The target is a chromosomal replication initiator DnaA C-terminal domain-containing protein from Filimonas.

Target sequence: MANMLKRERGTFPANPDFEMWLVENKGNFALSSVAAVVCEALRVDIKHLRARDKPQWITDARQIYCYMARNLTNASYNEIAMRICRMHPSVISAERNIKDKIAIQDEIIVEKVNIVYSYFRRVEYANA

Starting nanobody, numbered sequentially along the chain: EVQLVESGGGLVQAGGSLRLSCVASGITFSKLFMAWYRQPPGNERDWVATIMFERITYADSVKGRFTVSRDNAKNTLYLQMNSLEPEDTATYYCWDILRDIWGQGTLVTVSS

Predicted starting complex, target first:
Amino acid sequence: MANMLKRERGTFPANPDFEMWLVENKGNFALSSVAAVVCEALRVDIKHLRARDKPQWITDARQIYCYMARNLTNASYNEIAMRICRMHPSVISAERNIKDKIAIQDEIIVEKVNIVYSYFRRVEYANA
Amino acid sequence: EVQLVESGGGLVQAGGSLRLSCVASGITFSKLFMAWYRQPPGNERDWVATIMFERITYADSVKGRFTVSRDNAKNTLYLQMNSLEPEDTATYYCWDILRDIWGQGTLVTVSS
């Protein structure tokens, strides 16, 4: 059983530790660090975050980058947007979209967010 | 304070090999999320390779020629560079991704 994320039948439970972790870690990571982890966790080439007209799985990764960057860094909307060749309204929209999808337990987005979260948490335990 | 120190750079002829080291000094810890970047003269830093957990990924330009490895007992990340080409000439940096700490770099020059 070599699957990093093993899914059970039924609704994926809410992860209250994730929400608390976001609050505890606001400003703890550099923007470049968040981008690198999101891309590696979701298996997306970082250059593709800057491209336009990309498939949904790249668009999901870009939006998750925006969401994670807003929650884990002190970077401004403009700084986040510039890294992906977008304007700051795109980051505001992406943050809202991901937040809303987590709130309604969208299975695809929650799974991807949990993969990214697991990368941060596993490293924290290994480095403690 | 945690610091990263690269070493092993130098002048080598095309077709040759070098092994770069990145040693973490300070508190002993496991390095799970590390990367190698390089900066060719007059250019921006360019990604070379990343190691996260057991997964190592490489830029297309170095795949098959460069190999990343890690010695946890020595807190050292390695970059083995084989079949070097003049286009590999650059200052090579290691990066502790989550701490956002970079080394000072080590210069690799590949002559024809």

Every structure and binding outcome here is predicted, and none is measured.

The first mutant, I97V, is predicted to be binding-neutral. In the binder's CDR3, Ile97 lies against target Ser33 and hydrogen-bonds to it through the backbone. Valine keeps both interactions, so the extra carbon of isoleucine seems dispensable. Contacts shift a little around binder Phe33 and Met52, and the starting design remains the running best.

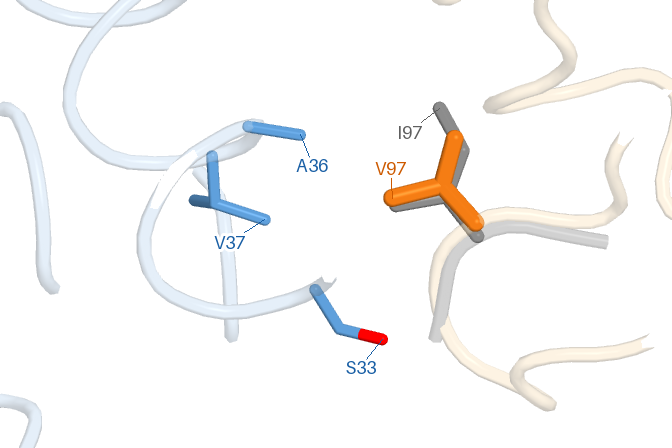
I97V beside target Ser33, Ala36 and Val37, with the old side chain gray, the new one orange and target residues blue. Only one of the repeated predictions is pictured each time, with dashes for its possible hydrogen bonds; some don't hold up in repeat predictions, and the text doesn't count them.

Under the W95Y variant, interaction with the target is expected to be strongly disfavoured. Trp95, in CDR3, covers Ser32, Ser33 and Ala36 on a target helix. Such small side chains leave room for a broad ring, and tyrosine may cover too little of that surface. The model finds no reliable placement for this mutant, and Trp95 stays.

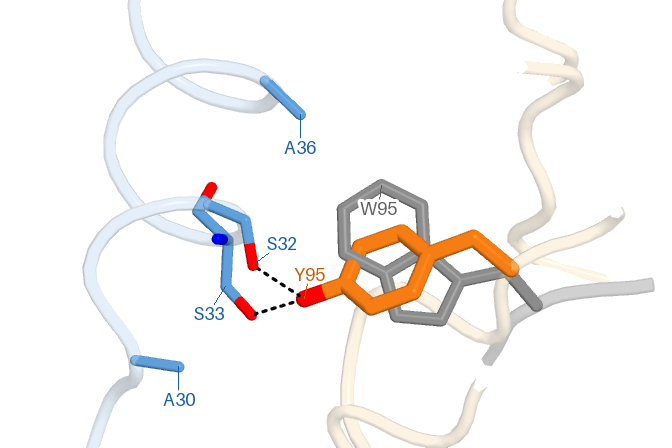
W95Y with target Ala30, Ser32, Ser33 and Ala36.

With W95K in place, the binder is predicted to underperform the running best by a wide margin. Lysine offers a thin, charged chain where the indole lay flat against the helix, and again no dependable complex emerges. Taken with tyrosine, this suggests that the breadth of tryptophan matters.

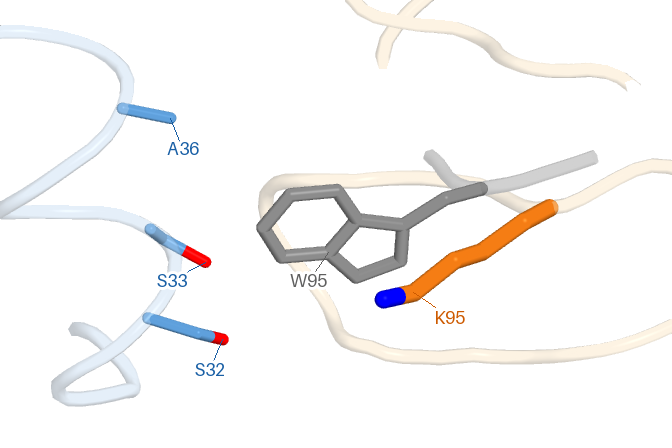
W95K with target Ser32, Ser33 and Ala36.

The F33K mutant is classed by the prediction as strongly affinity-reducing. The binder's Phe33, in CDR1, bridges two target helices by touching Val37 on one and Tyr119 and Val123 on the other. Lysine would bring a charge into this largely nonpolar patch, a plausible reason why the binding mode becomes uncertain.

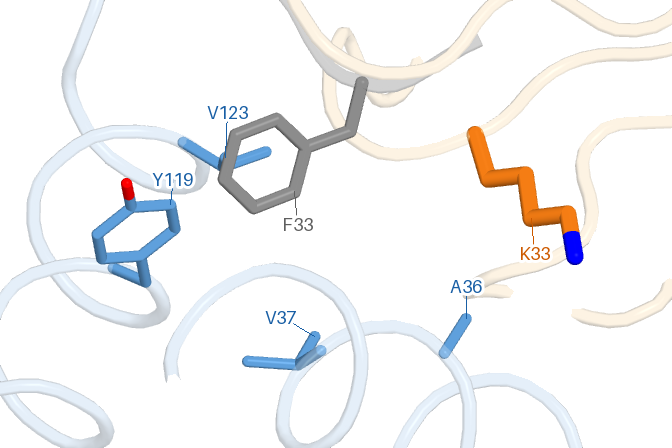
F33K with target Ala36, Val37, Tyr119 and Val123.

In this model, F33W appears to leave the binder much worse at binding the target. Tryptophan keeps the aromatic character, yet the mutant does not dock convincingly. The space by target Val37, Tyr119 and Val123 may fit a phenyl ring and little more, so Phe33 is retained.

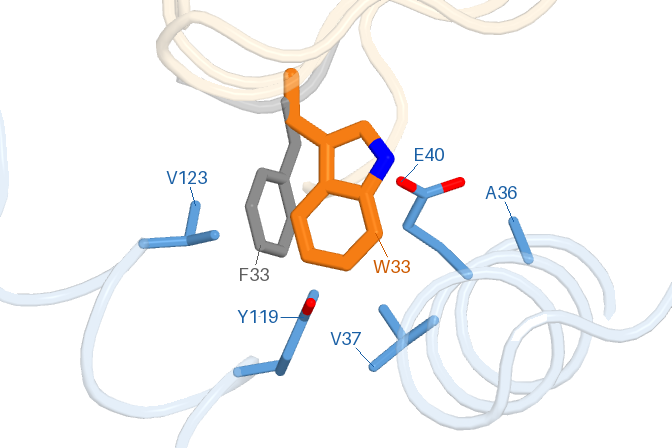
F33W with target Ala36, Val37, Glu40, Tyr119 and Val123.

Engineered into the running best, M52F is predicted to tighten binding greatly. Met52, in CDR2, touches target Val37, Glu40 and Tyr119, whereas phenylalanine keeps Tyr119 and trades the others for Arg122 and Val123. Binder Phe33 also picks up target Glu40, and binder Phe53 reaches target Ala126. A rigid ring probably fills this surface better than a flexible methionine. This mutant becomes the running best.

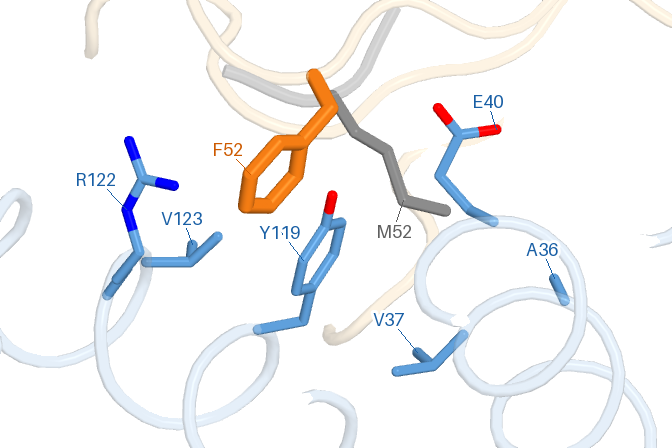
M52F with target Ala36, Val37, Glu40, Tyr119, Arg122 and Val123.

F29L, in the binder's CDR1, is computed to be binding-neutral. Neither phenylalanine nor leucine makes a lasting contact with the target here. Elsewhere, binder Asp46 forms a salt bridge with target Lys47 and binder Ile97 touches target Ala36, with no net benefit. The swap is not carried forward.

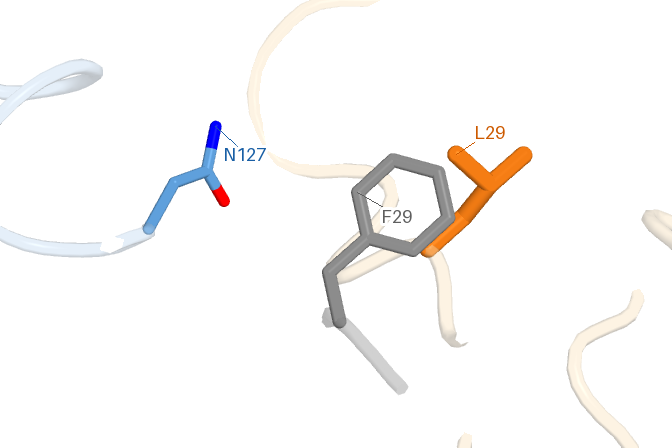
Binder swap F29L with target Asn127.

Under D100E, interaction with the target should be heavily disfavoured, according to the model. Asp100, in CDR3, rests against Ala30 in a target loop. Glutamate keeps the charge and adds just a methylene, yet no trustworthy pose is found. That modest contact hardly explains so large an effect, though a tight fit or a role in shaping CDR3 could.

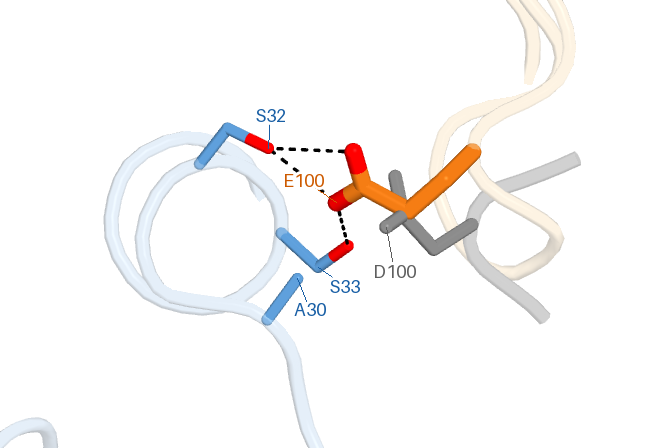
D100E with target Ala30, Ser32 and Ser33.

With F53V in place, the binder falls far short of the running best in the prediction. Phe53, in CDR2, spreads over target Arg122, Val123 and Ala126, around the end of the last helix. Valine holds on to Arg122 alone. It is still hydrophobic, but apparently lacks the reach to cover this stretch.

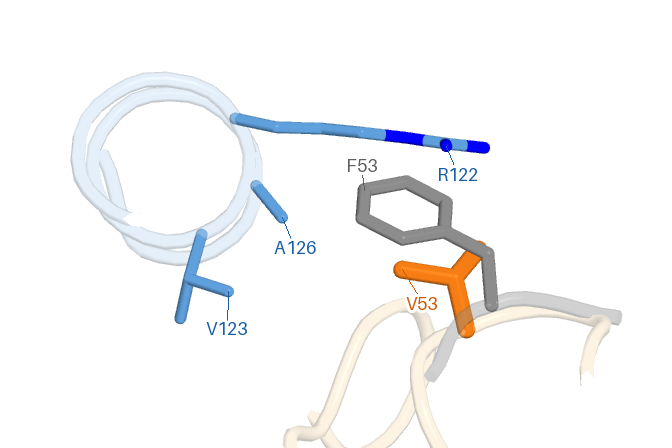
F53V with target Arg122, Val123 and Ala126.

The F52L mutant is predicted to be sharply affinity-reducing. Binder Phe52 sits against target Tyr119, Arg122 and Val123, and with leucine the complex is no longer well defined. Since methionine is also inferior here, the site seems to favour a flat aromatic face over hydrophobicity alone.

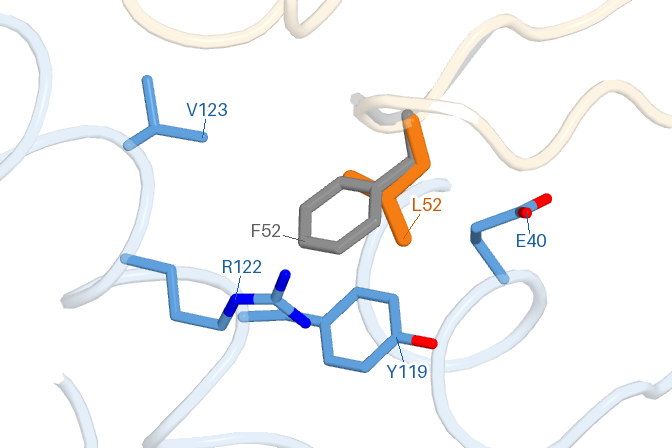
F52L laid onto the earlier design's pose, with target Glu40, Tyr119, Arg122 and Val123.

In this model, F33T leaves the binder far worse at binding the target. Binder Phe33 now contacts target Val37, Glu40 and Val123. The short, polar threonine would probably leave a gap there, and the mutant has no clear binding mode. Smaller, larger and charged replacements have each done badly at this position.

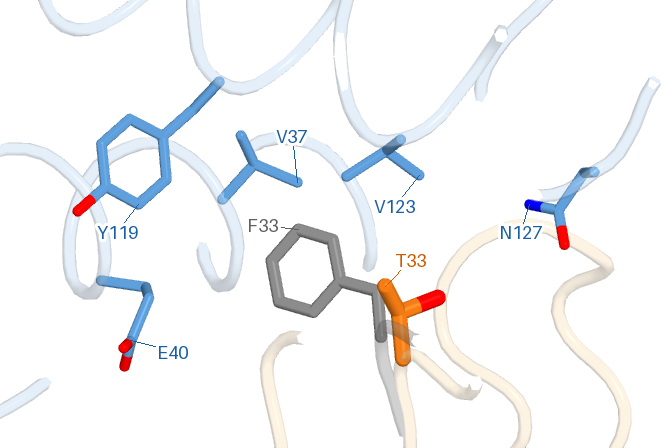
F33T with target Val37, Glu40, Tyr119, Val123 and Asn127.

Introduced into the running best, D100W is expected to loosen binding severely. The swap removes the charge and puts a bulky indole where aspartate meets target Ala30, and the model cannot settle on a complex. As glutamate also does badly, lost charge cannot be the whole story at this position.

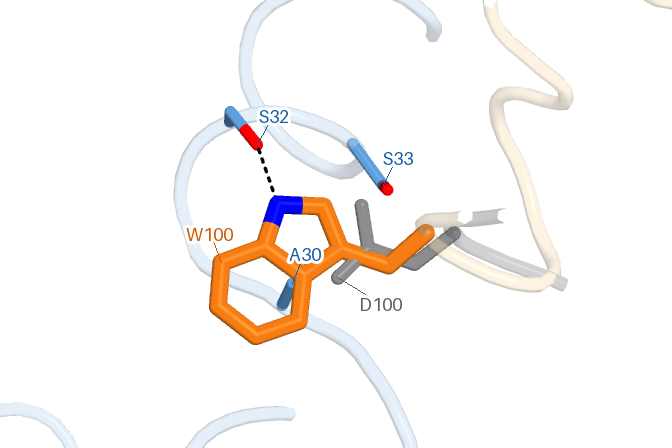
D100W with target Ala30, Ser32 and Ser33.

R55W is a large predicted loss for binding. Arg55, in CDR2, forms a salt bridge with target Glu40 and hydrogen-bonds to that residue's backbone and to target Tyr119. It also lies against target Arg43, despite their like charges. Tryptophan would relieve that repulsion but give up the salt bridge, which is probably the greater cost, and its docking is unresolved.

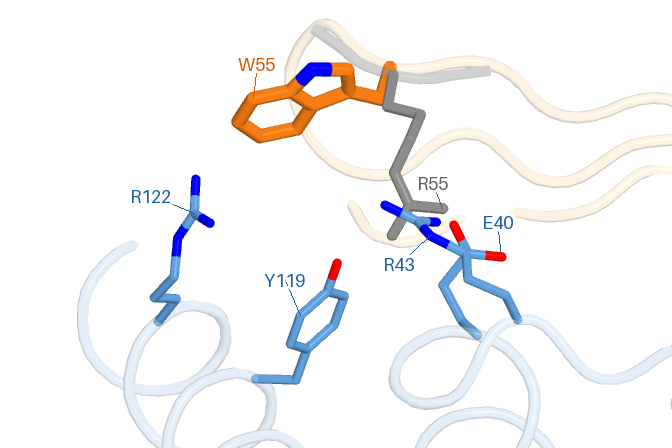
R55W with target Glu40, Arg43, Tyr119 and Arg122.

Under the D100Y variant, the modelled interaction is strongly disfavoured. Tyrosine offers a hydroxyl for hydrogen bonding, but like glutamate and tryptophan it yields no credible pose. All three are longer than aspartate, consistent with limited room near target Ala30, although the contacts do not establish this.

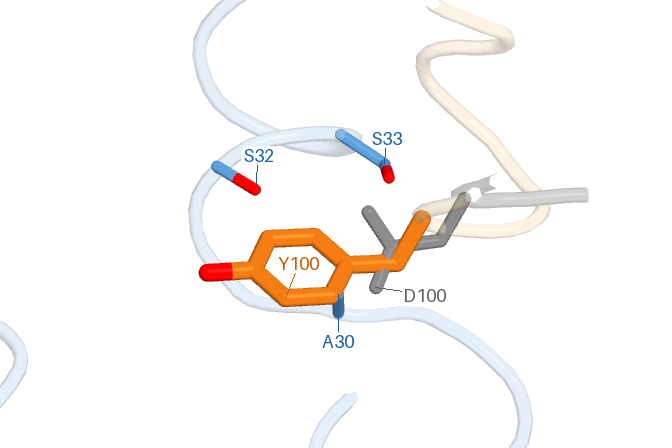
D100Y laid onto the earlier design's pose, with target Ala30, Ser32 and Ser33.

With L98Q in place, the binder is predicted to trail the running best badly. Leu98, in CDR3, nestles against the target's Phe29, Phe120 and Val123, while glutamine keeps only Val123. Binder Phe53 also loses target Val123, and a new contact between binder Phe52 and target Glu40 does not compensate. A polar amide seems a poor partner for this greasy cluster.

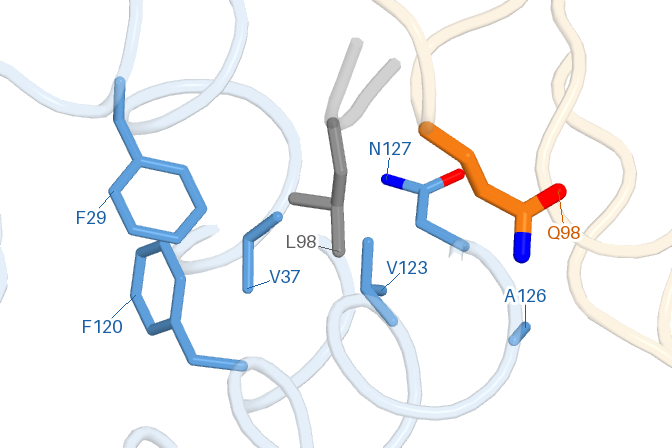
L98Q with target Phe29, Val37, Phe120, Val123, Ala126 and Asn127.

The T50S mutant is classed as affinity-enhancing in the prediction. Thr50, in CDR2, touches target Glu40, and serine makes no persistent target contact. The telling change is nearby, where binder Phe52 leaves target Arg122 and settles against Ala36, Val37 and Glu40 while keeping Tyr119. Removing the methyl group may give the ring room to lie between the helices. Binder Phe33 loses target Glu40 and binder Phe53 loses target Ala126, but the trade is favourable, and M52F/T50S becomes the running best.

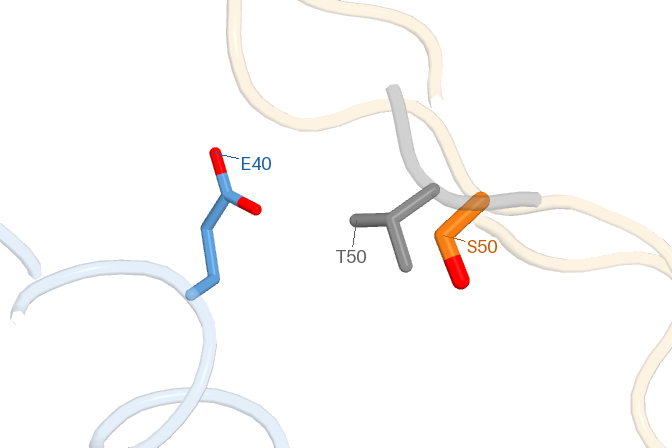
T50S with target Glu40.

In this model, I27V appears to leave the binder no better or worse at binding the target. Neither side chain at this CDR1 position engages the target consistently, so trimming a carbon has little to disturb. The running best keeps Ile27.

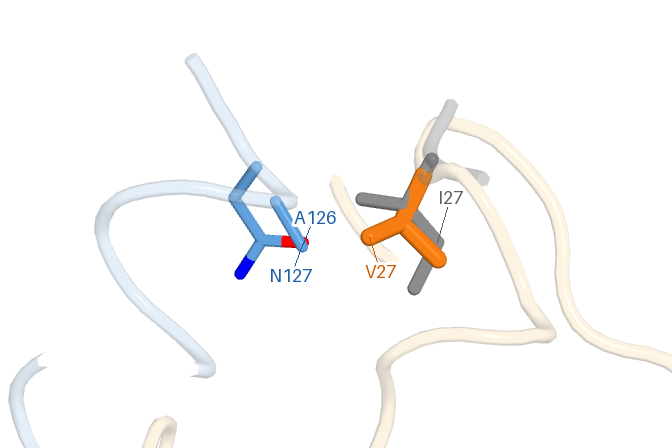
I27V with target Ala126 and Asn127.

Engineered into the running best, F52K is predicted to loosen binding drastically. Binder Phe52 now lies against target Ala36, Val37, Glu40 and Tyr119. Lysine could in principle pair with Glu40, but no convincing complex forms. As with leucine, losing the ring is the likely problem.

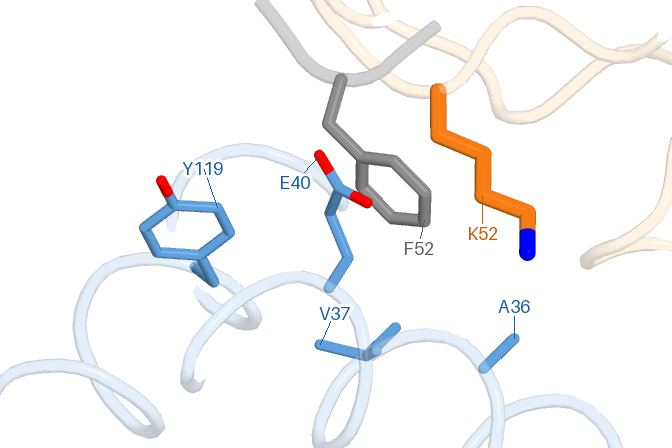
F52K with target Ala36, Val37, Glu40 and Tyr119.

R99W is computed to be a major loss for binding. Arg99, in CDR3, hydrogen-bonds to the backbone of target Ala126, just past the last helix. A long, flexible hydrogen-bond donor suits an exposed backbone carbonyl, and the rigid indole probably cannot reach it in the same way. The mutant's placement is uncertain, and Arg99 stays.

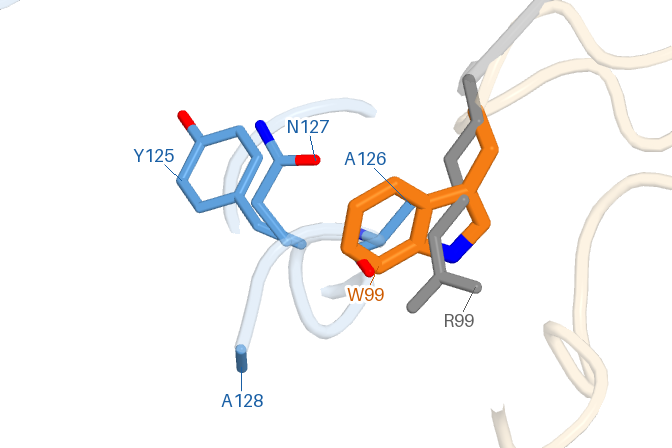
R99W laid onto the earlier design's pose, with target Tyr125, Ala126, Asn127 and Ala128.

The best design overall carries T50S/M52F. It is predicted to bind far better than the starting nanobody, and its interface is modelled with confidence.

Final sequence: EVQLVESGGGLVQAGGSLRLSCVASGITFSKLFMAWYRQPPGNERDWVASIFFERITYADSVKGRFTVSRDNAKNTLYLQMNSLEPEDTATYYCWDILRDIWGQGTLVTVSS

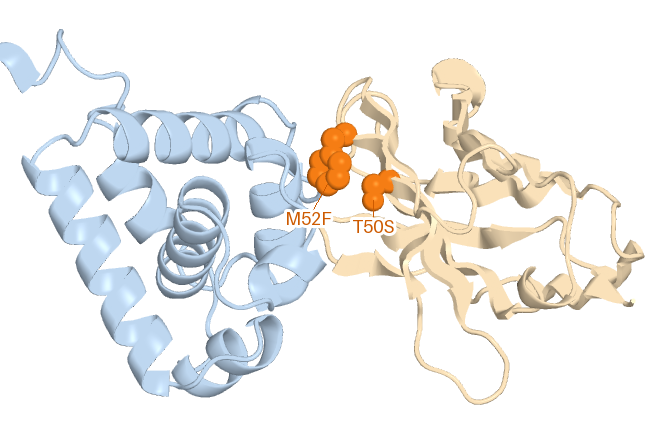
The whole final complex, with the target pale blue, the binder pale orange and the side chains that differ from the start as orange spheres.

For this target, the predictions favour a closely fitted aromatic surface laid across two helices. Phenylalanines at binder positions 33, 52 and 53 together cover target Ala36, Val37, Tyr119, Arg122 and Val123, and a small serine at 50 seems to help Phe52 seat itself. In CDR3, the broad Trp95 suits the small target residues Ser32, Ser33 and Ala36, and the nonpolar Leu98 suits target Phe29, Phe120 and Val123. Among the binder's charged residues, the predictions favour Arg55 to pair with target Glu40, Arg99 to reach the backbone of target Ala126, and the short Asp100 beside target Ala30.

Binder positions 27, 29 and 97 tolerate the conservative hydrophobic swaps tried. What the predictions disfavour is polarity or charge in the hydrophobic contacts, smaller replacements for the interface aromatics, tryptophan at 33 or in place of either arginine, and a longer side chain at 100.